# Fitting a Helical Minibinder to Riboflavin Kinase

## The target and its site

The target was riboflavin kinase, from a bacterium of the Nitrospinae/Tectomicrobia group; the sequence used may be one domain of the protein. Enzymes of this family convert riboflavin (vitamin B2) into the cofactor FMN.

Target sequence: MTGLQYSEDKDILTGLTLYGKIVSGLGEGKVFTELPWAKEQFLNKVGINPYPGTLNLKLENPLALEGLQKLKSRPGIVIAPDNPAFCQGICYKIMIQGSIPGAIVIPLVPEYPADKLEIIAPYNLKERLKVQDGDEITVVVISHH

The site was mostly greasy, with charge around its edges. L26, V31, F32, L35 and F86 offered hydrophobic surface, while E28, K30, E34 and K116 supplied charges of both signs. N83 and A85 lay in one loop, and V109, E111 and Y112 formed another side of the site.

The binder was a 72-residue helical minibinder.

Starting design: SKEERDRNEVVEFAKRVVREIYKEYKEGKISFEEYKEKVFELAVRIPIWILGGSEQGKIAKEALIAYFESLN

The predicted pose of the binder on its target:
Amino acid sequence: MTGLQYSEDKDILTGLTLYGKIVSGLGEGKVFTELPWAKEQFLNKVGINPYPGTLNLKLENPLALEGLQKLKSRPGIVIAPDNPAFCQGICYKIMIQGSIPGAIVIPLVPEYPADKLEIIAPYNLKERLKVQDGDEITVVVISHH
Amino acid sequence: SKEERDRNEVVEFAKRVVREIYKEYKEGKISFEEYKEKVFELAVRIPIWILGGSEQGKIAKEALIAYFESLN
């Protein structure tokens, strides 16, 4: 009981479940995921060779929005280019729809939408999961070991 | 400079996305106004979300808008 009893705070994000509807982006995620430095760091730091682009989710449920704020309050995997003009990003490893490993990617920029969640995976997720805009996707945060 | 080369690389990837939107317009899937709105919104997002709103980001925005004009 001597100060080591609070180990339950470890991995507070593991098992965190987020839900959102698929929405179309403008292709900005495709630009980001194709940059050589970003691809290298996704592979080396997160273990994902991303299919070009991001799957964009809009979170509408208040519990999902609270979960996203909880996620953002905790450390993640830093994606940091060697060029200081480029924005940094934070990644969190997830399981998509219970079967596909992927990652959440959050750019560290002002005014990034509070209800937006971008996902990378090694597959074209719409084709692999047979989903389309408006369909709901569930992701569960997994350990960063 | 390295900064200019890195910005140019971002612009060239972004031009590929602009061409995809242009193709949708030419195929009749979206109106000219929808096409213009999407490209101009992209031209704002790339500088802010990838290049941090820097001077290089401003140059990238101008380059993408000029590219749009060259297509139309």
């Amino acid at each position: 009981m001597t100060g080591l009893q609070y180990s339950e705070d470890k991995d507070i994000l593991t098992g965190l479940t987020l839900y959102g509807k698929i929405v179309s982006g403008l292709g900005e995620g495709k630009v980001f995921t194709e940059l050589p430095w970003a691809k290298e760091q996704f592979l080396n730091k997160v273990g994902i060779n991303p299919y070009p682009g991001t799957l964009n989710l809009k979170l509408e449920n208040p519990l999902a929005l609270e979960g996203l704020q909880k996620l953002k309050s905790r450390p993640g995997i830093v994606i940091a280019p060697d060029n200081p003009a480029f924005c940094q990003g934070i990644c969190y490893k997830i399981m998509i729809q219970g079967s596909i490993p992927g990652a959440i990617v959050i750019p560290l920029v002002p005014e990034y939408p509070a209800d937006k969640l971008e996902i990378i995976a090694p597959y074209n997720l719409k084709e692999r999961l047979k989903v389309q805009d408006g369909d709901e996707i569930t992701v569960v945060v997994i350990s960063h070991h | 400079s390295k900064e200019e080369r890195d910005r140019n690389e971002v612009v060239e990837f972004a031009k590929r996305v602009v061409r995809e939107i242009y193709k949708e317009y030419k195929e009749g899937k979206i109106s000219f106004e929808e096409y213009k709105e999407k490209v101009f919104e992209l031209a704002v997002r790339i500088p802010i979300w990838i290049l941090g709103g820097s001077e290089q980001g401003k140059i990238a925005k101008e380059a993408l808008i000029a590219y749009f004009e060259s297509l139309n």

Helices 1 and 2 made nearly all the contacts. On helix 1, D6 hydrogen-bonded to N83, F13 sat on V31, E34 and L35, and E20 formed a salt bridge with K30. On helix 2, R45 paired with E28, W49 covered E28, V109, Y112 and P113, and I50 packed among V31, F32 and F86.

All the structures, and all the changes in binding, came from computation and not from experiment. Whether any of these designs binds in reality is unknown. Each variant below was compared with the baseline, meaning the best design up to that point.

## The middle of helix 1, over V31 and L35

The first mutation was F13L. F13 lay in the middle of helix 1, with its ring against the target's V31, E34 and L35. The predicted effect was positive, and F13L joined the baseline. L13 touched the same three residues, so the contacts alone do not explain the gain; the smaller, more flexible side chain may simply have fitted the space better.

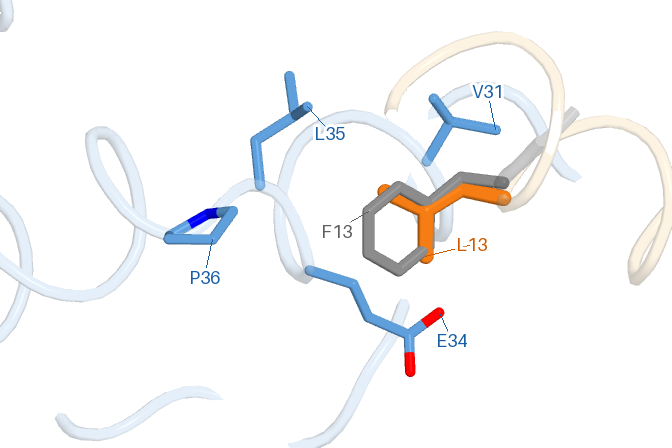
Close-up of F13L, with the old side chain in gray, the new one in orange and the target's V31, E34, L35 and P36 in blue. Each close-up shows one of several predicted models, with close polar atoms joined by dashes; a bond that most other predictions lack is treated as absent in the text.

The next variant, L13I, kept the same atoms in a different arrangement at the same spot. It was expected to be a weaker binder, and L13 stayed. I13 still met V31, E34 and L35, and the binder's R16 even gained a salt bridge with E34. Isoleucine branches closer to the backbone than leucine, which may have suited this patch less well.

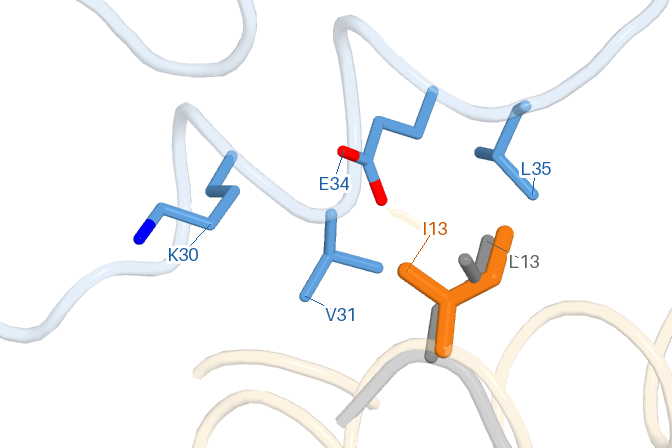
Close-up of L13I beside the target's K30, V31, E34 and L35.

Two mutations then came together: L13F, which restored the original ring, and L42I on helix 2, where L42 had packed on the target's L26 and E28. The pair was predicted to diminish binding severely, and the baseline was kept. The model gave no reliable placement, so there were no new contacts to interpret. F13 had been accommodated in the starting design, so it is unlikely to explain the collapse alone, but the share owed to L42I was not isolated.

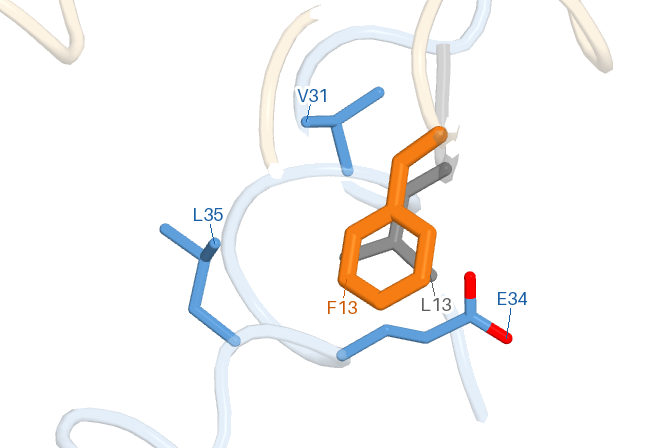
Close-up of L13F, from the variant that also carried L42I, with the target's V31, E34 and L35.

## Helix 2, over L26, E28 and V31

I50E put a negative charge near the end of helix 2. I50 had packed on V31, and its backbone had hydrogen-bonded to the backbone of C87. The modelled interface deteriorated drastically, with no trustworthy pose, and I50 was retained. The likely reason is that a charged carboxylate was poorly suited to a pocket lined by V31, F32 and F86.

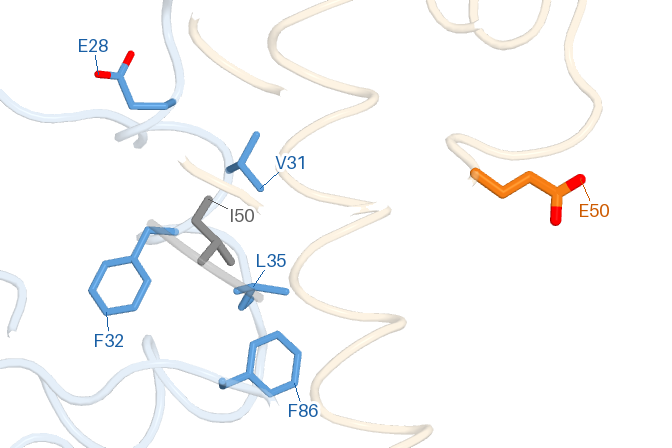
Close-up of I50E, laid onto the earlier design's pose, with the target's E28, V31, F32, L35 and F86.

The next variant paired L13W with R45I. L13 still covered V31, E34 and L35, while R45 packed on L26, formed a salt bridge with E28 and sat near the like-charged K116. Predicted binding fell steeply, and neither mutation was carried forward. Again the binder could not be placed with confidence. W13 may have been too bulky, and I45 could not have paired with E28, but the two effects cannot be separated.

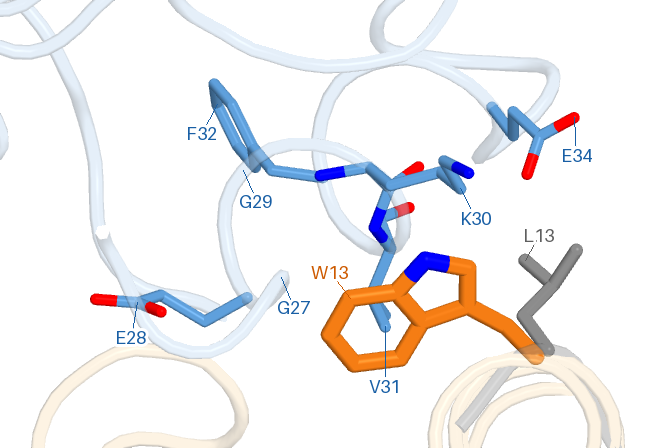
Close-up of L13W, from the variant that also carried R45I, laid onto the earlier design's pose with the target's G27, E28, G29, K30, V31, F32 and E34.

E41K reversed a charge on helix 2, where E41 had rested against L26. Predicted binding was essentially unchanged, and the baseline kept E41. K41 lay against L26 as well. Because L26 is uncharged, the sign of the charge probably mattered little there.

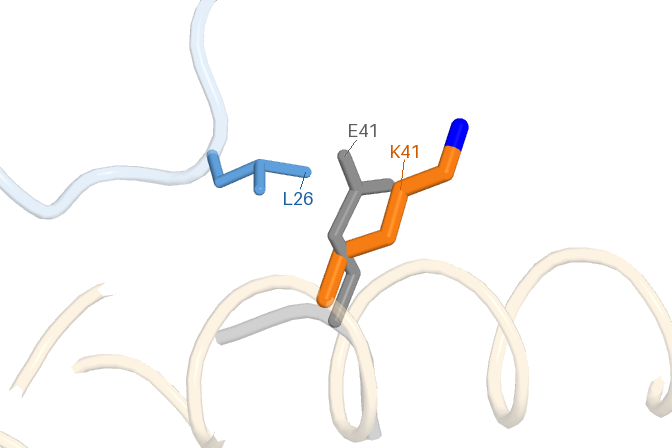
Close-up of E41K beside the target's L26.

## The G27 and K30 corner

V17Y replaced a small side chain on helix 1 that had packed on G27 and K30. The variant was predicted to be a far weaker binder, and V17 remained. No dependable pose emerged. A tyrosine is much larger than a valine, and there was probably too little room for it so close to the target.

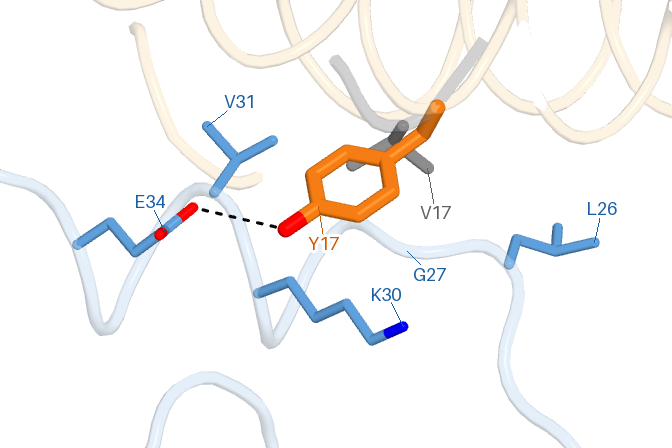
Close-up of V17Y with the target's L26, G27, K30, V31 and E34.

Further along helix 1, E20M removed the negative charge that had formed a salt bridge with K30. The prediction barely moved, and E20 stayed in the baseline. M20 packed on K30 instead, so contact with the lysine's long carbon chain may have made up for the lost charge pair.

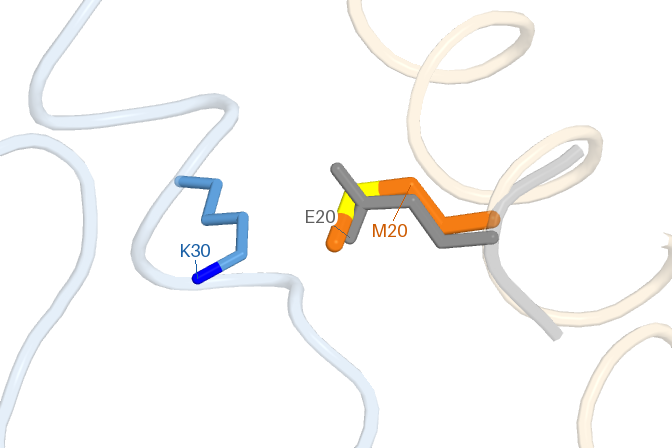
Close-up of E20M beside the target's K30.

Attention returned to helix 2 with I50L, a swap between two greasy side chains of equal size. I50 had packed on V31, with its backbone bonded to that of C87. The outcome was about level with the baseline, which kept I50. L50 reached V31, F32 and L35, but the backbone hydrogen bond was no longer seen; the added packing may have offset that loss.

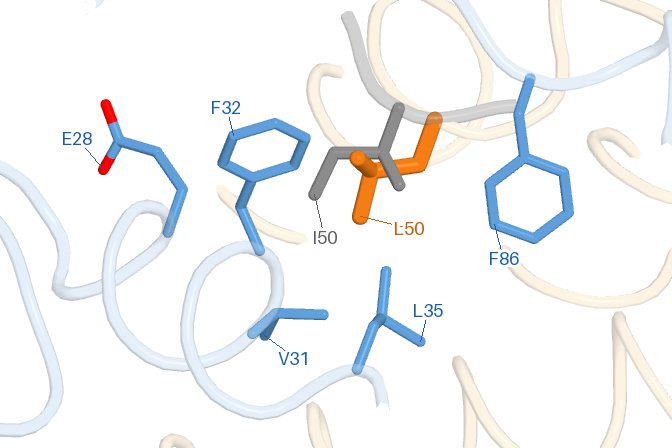
Close-up of I50L with the target's E28, V31, F32, L35 and F86.

E20P went back to the residue that formed the salt bridge with K30. It was predicted to weaken binding greatly, and E20 was kept. P20 held no steady contact with the target. Since M20 had done without the salt bridge at little cost, the harm more likely came from proline itself, which disrupts helices.

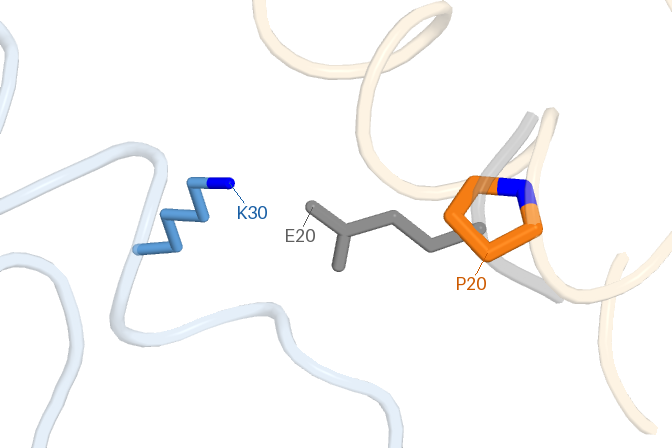
Close-up of E20P beside the target's K30.

## Both helices, from P36 to K116

One variant combined E9M on helix 1, where E9 had packed on P36, with R45A on helix 2, where R45 had touched L26, paired with E28 and sat close to K116. The computed result was on a par with the baseline, which did not change. M9 touched L35 as well as P36, and A45 kept only E28. Elsewhere I50 gained E28, while V17 lost G27 and K38 lost L26. Gains and losses may have cancelled out, but the pair does not show what either mutation did alone.

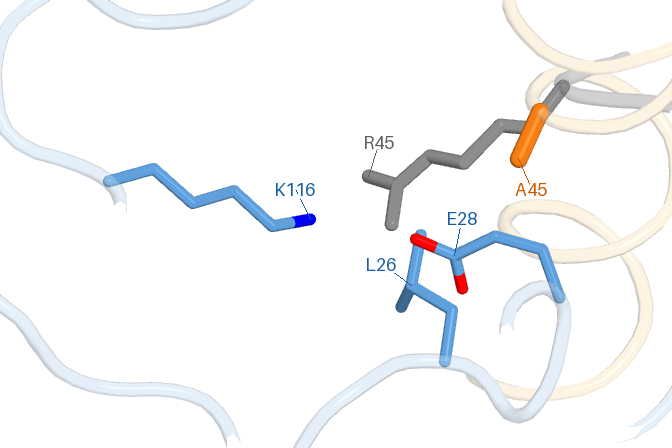
Close-up of R45A, from the variant that also carried E9M, with the target's L26, E28 and K116.

Next came E3N with V17I, both on helix 1. E3 had only grazed N83, and V17 had packed on G27 and K30. The modelled interface became worse, so both original residues stayed. N3 gained a hydrogen bond to N83, and R16 a salt bridge with E34, yet I17 kept only G27. The extra bulk of isoleucine may have been unwelcome there, though E3N was not tested separately.

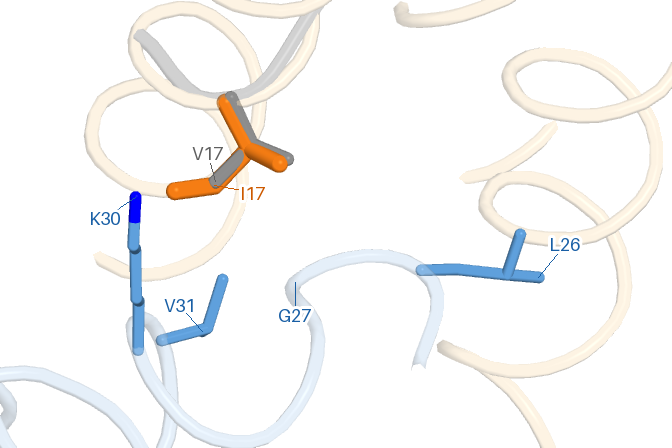
Close-up of V17I, from the variant that also carried E3N, with the target's L26, G27, K30 and V31.

E20D shortened the side chain facing K30 while keeping its charge. No real change in binding was expected, and E20 remained. D20 preserved the salt bridge, which fits with the shorter acid doing much the same job.

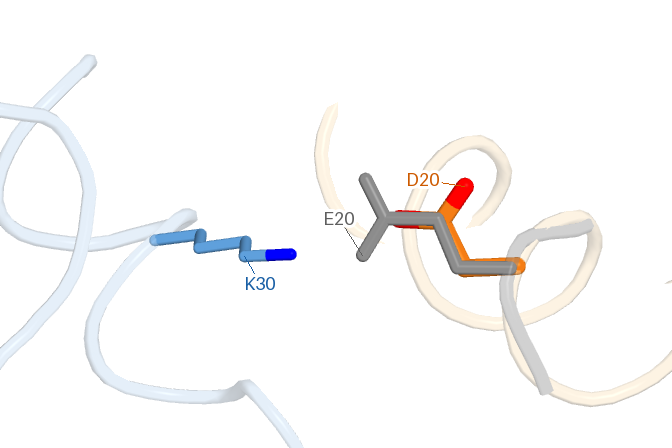
Close-up of E20D beside the target's K30.

## The V109 and Y112 side

W49Y exchanged one aromatic residue on helix 2 for a smaller one. W49 had spread over E28, V109, Y112, P113 and K116. The mutation was predicted to boost binding, and Y49 entered the baseline. It held V109 and Y112, added E111 and let go of E28, P113 and K116, while the neighbouring L51 gained A85. The smaller ring may have fitted this side with less crowding, though the contacts do not prove it.

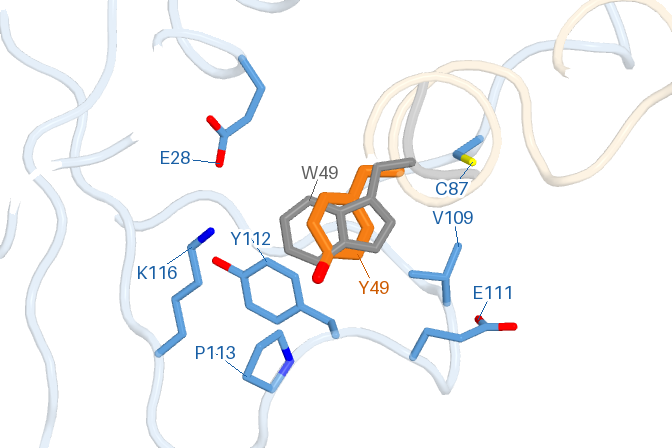
Close-up of W49Y with the target's E28, C87, V109, E111, Y112, P113 and K116.

With Y49 in place, I50L was tried again. I50 now packed on V31 and F86, with its backbone still bonded to that of C87. This time the predicted effect was negative, and I50 stayed. L50 kept the backbone bond but packed on F32 and L35 instead of V31 and F86. L42 gained L26 and I46 gained E28, while Y49 lost E111. Isoleucine's shape may have suited V31 and F86 better in this setting.

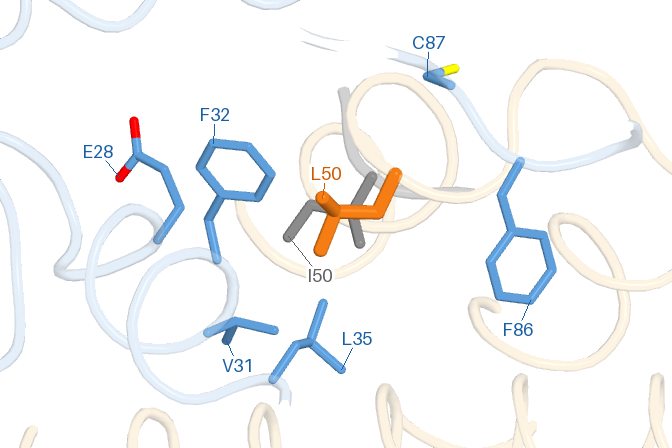
Close-up of I50L in the Y49 baseline, with the target's E28, V31, F32, L35, F86 and C87.

## Helix 1 again, from V31 to N83

V17T changed a greasy side chain into a polar one of similar size. V17 had packed on G27. Predicted binding dropped sharply, and V17 was retained. T17 made only glancing contact with L26, G27 and V31, and although I50 gained F32, Y49 lost E111. Putting a hydroxyl group where a greasy side chain had packed probably carried a cost.

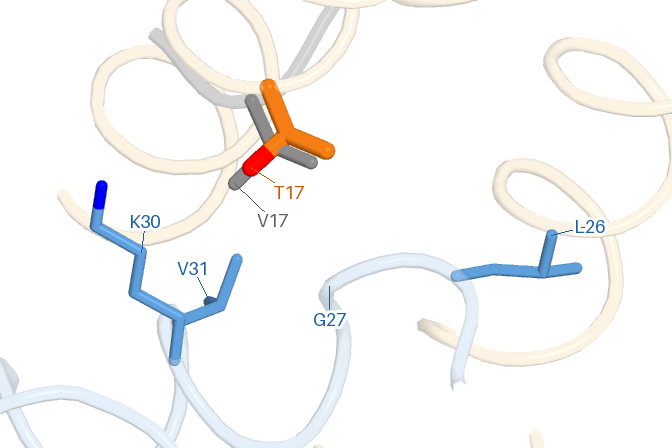
Close-up of V17T with the target's L26, G27, K30 and V31.

A14Y enlarged a residue that had just brushed V31. The variant was expected to bind much more weakly, and A14 stayed. Y14 did pack on V31, R16 gained a salt bridge with E34 and L42 gained L26. In exchange, V10 lost L35, Y49 lost E111 and I50 lost V31. The large ring may have pushed the helices out of their earlier fit.

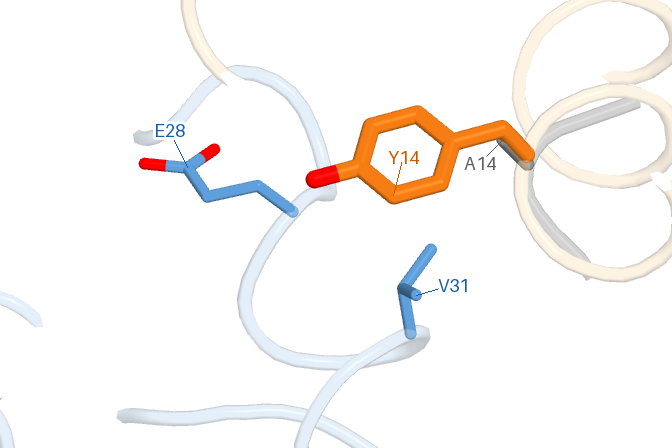
Close-up of A14Y with the target's E28 and V31.

E3I and P47A arrived together. E3, near the start of helix 1, had skimmed N83 and P84; P47, on helix 2, had no steady contact with the target. The pair was predicted to be a stronger binder, and both mutations joined the baseline. I3 still only skimmed N83, and A47 touched nothing on the target. L42 gained L26, I46 gained E28 and I50 gained F32, while Y49 lost V109 and E111. Alanine favors helices more than proline does, which may have helped helix 2, but neither mutation can be credited alone.

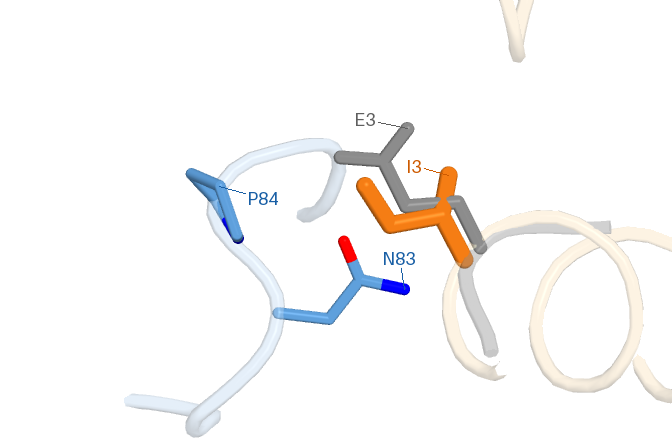
Close-up of E3I, from the variant that also carried P47A, with the target's N83 and P84.

## The helix 3 edge, at A85

Q56D put a shorter, charged side chain on helix 3, where Q56 had packed on A85. The prediction was nearly identical to the baseline, which kept Q56. D56 also lay against A85, a small contact that seems to have depended little on which polar residue made it.

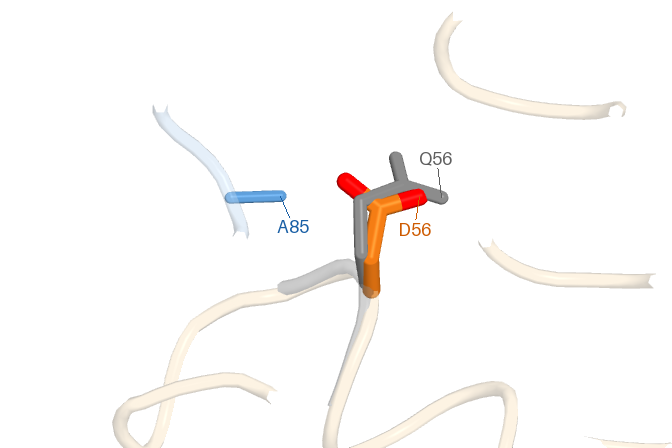
Close-up of Q56D beside the target's A85.

## The finished design

The best design overall carried F13L, W49Y, E3I and P47A, and was predicted to bind far better than the starting design.

Final design: SKIERDRNEVVELAKRVVREIYKEYKEGKISFEEYKEKVFELAVRIAIYILGGSEQGKIAKEALIAYFESLN

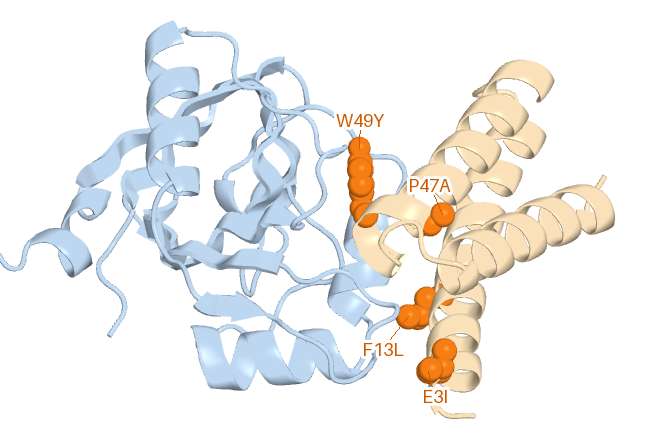
The whole final complex, with the target in pale blue, the binder in pale orange and the side chains that differ from the start as orange spheres.

## What this target wants from a binder

The predictions favored a close, greasy fit along two helices. At position 13, over V31, E34 and L35, leucine did better than phenylalanine or isoleucine; tryptophan failed only in company with R45I. At position 50, among V31, F32 and F86, a greasy residue was needed: isoleucine equalled or beat leucine, and glutamate was ruled out.

Space was tight beside G27 and V31. Position 17 favored valine, with tyrosine and threonine both far worse and isoleucine doubtful because it was tested with E3N. Position 14 favored alanine over tyrosine. On the V109 and Y112 side, position 49 favored tyrosine over tryptophan.

The edges were more forgiving. Facing K30, position 20 accepted glutamate, aspartate or methionine, but not proline. Position 41, over L26, took either charge, and position 56, by A85, took glutamine or aspartate. R45 could pair with E28, yet alanine there, alongside E9M, cost little overall. The gain from E3I and P47A belongs to the pair.

One caution runs through these results: a new polar contact did not guarantee a better prediction. R16 gained its salt bridge with E34 in three variants, and all three were predicted to bind worse. The predictions favored protecting the greasy core first, keeping bulk, charge and polar groups out of it, and varying the charged rim afterwards.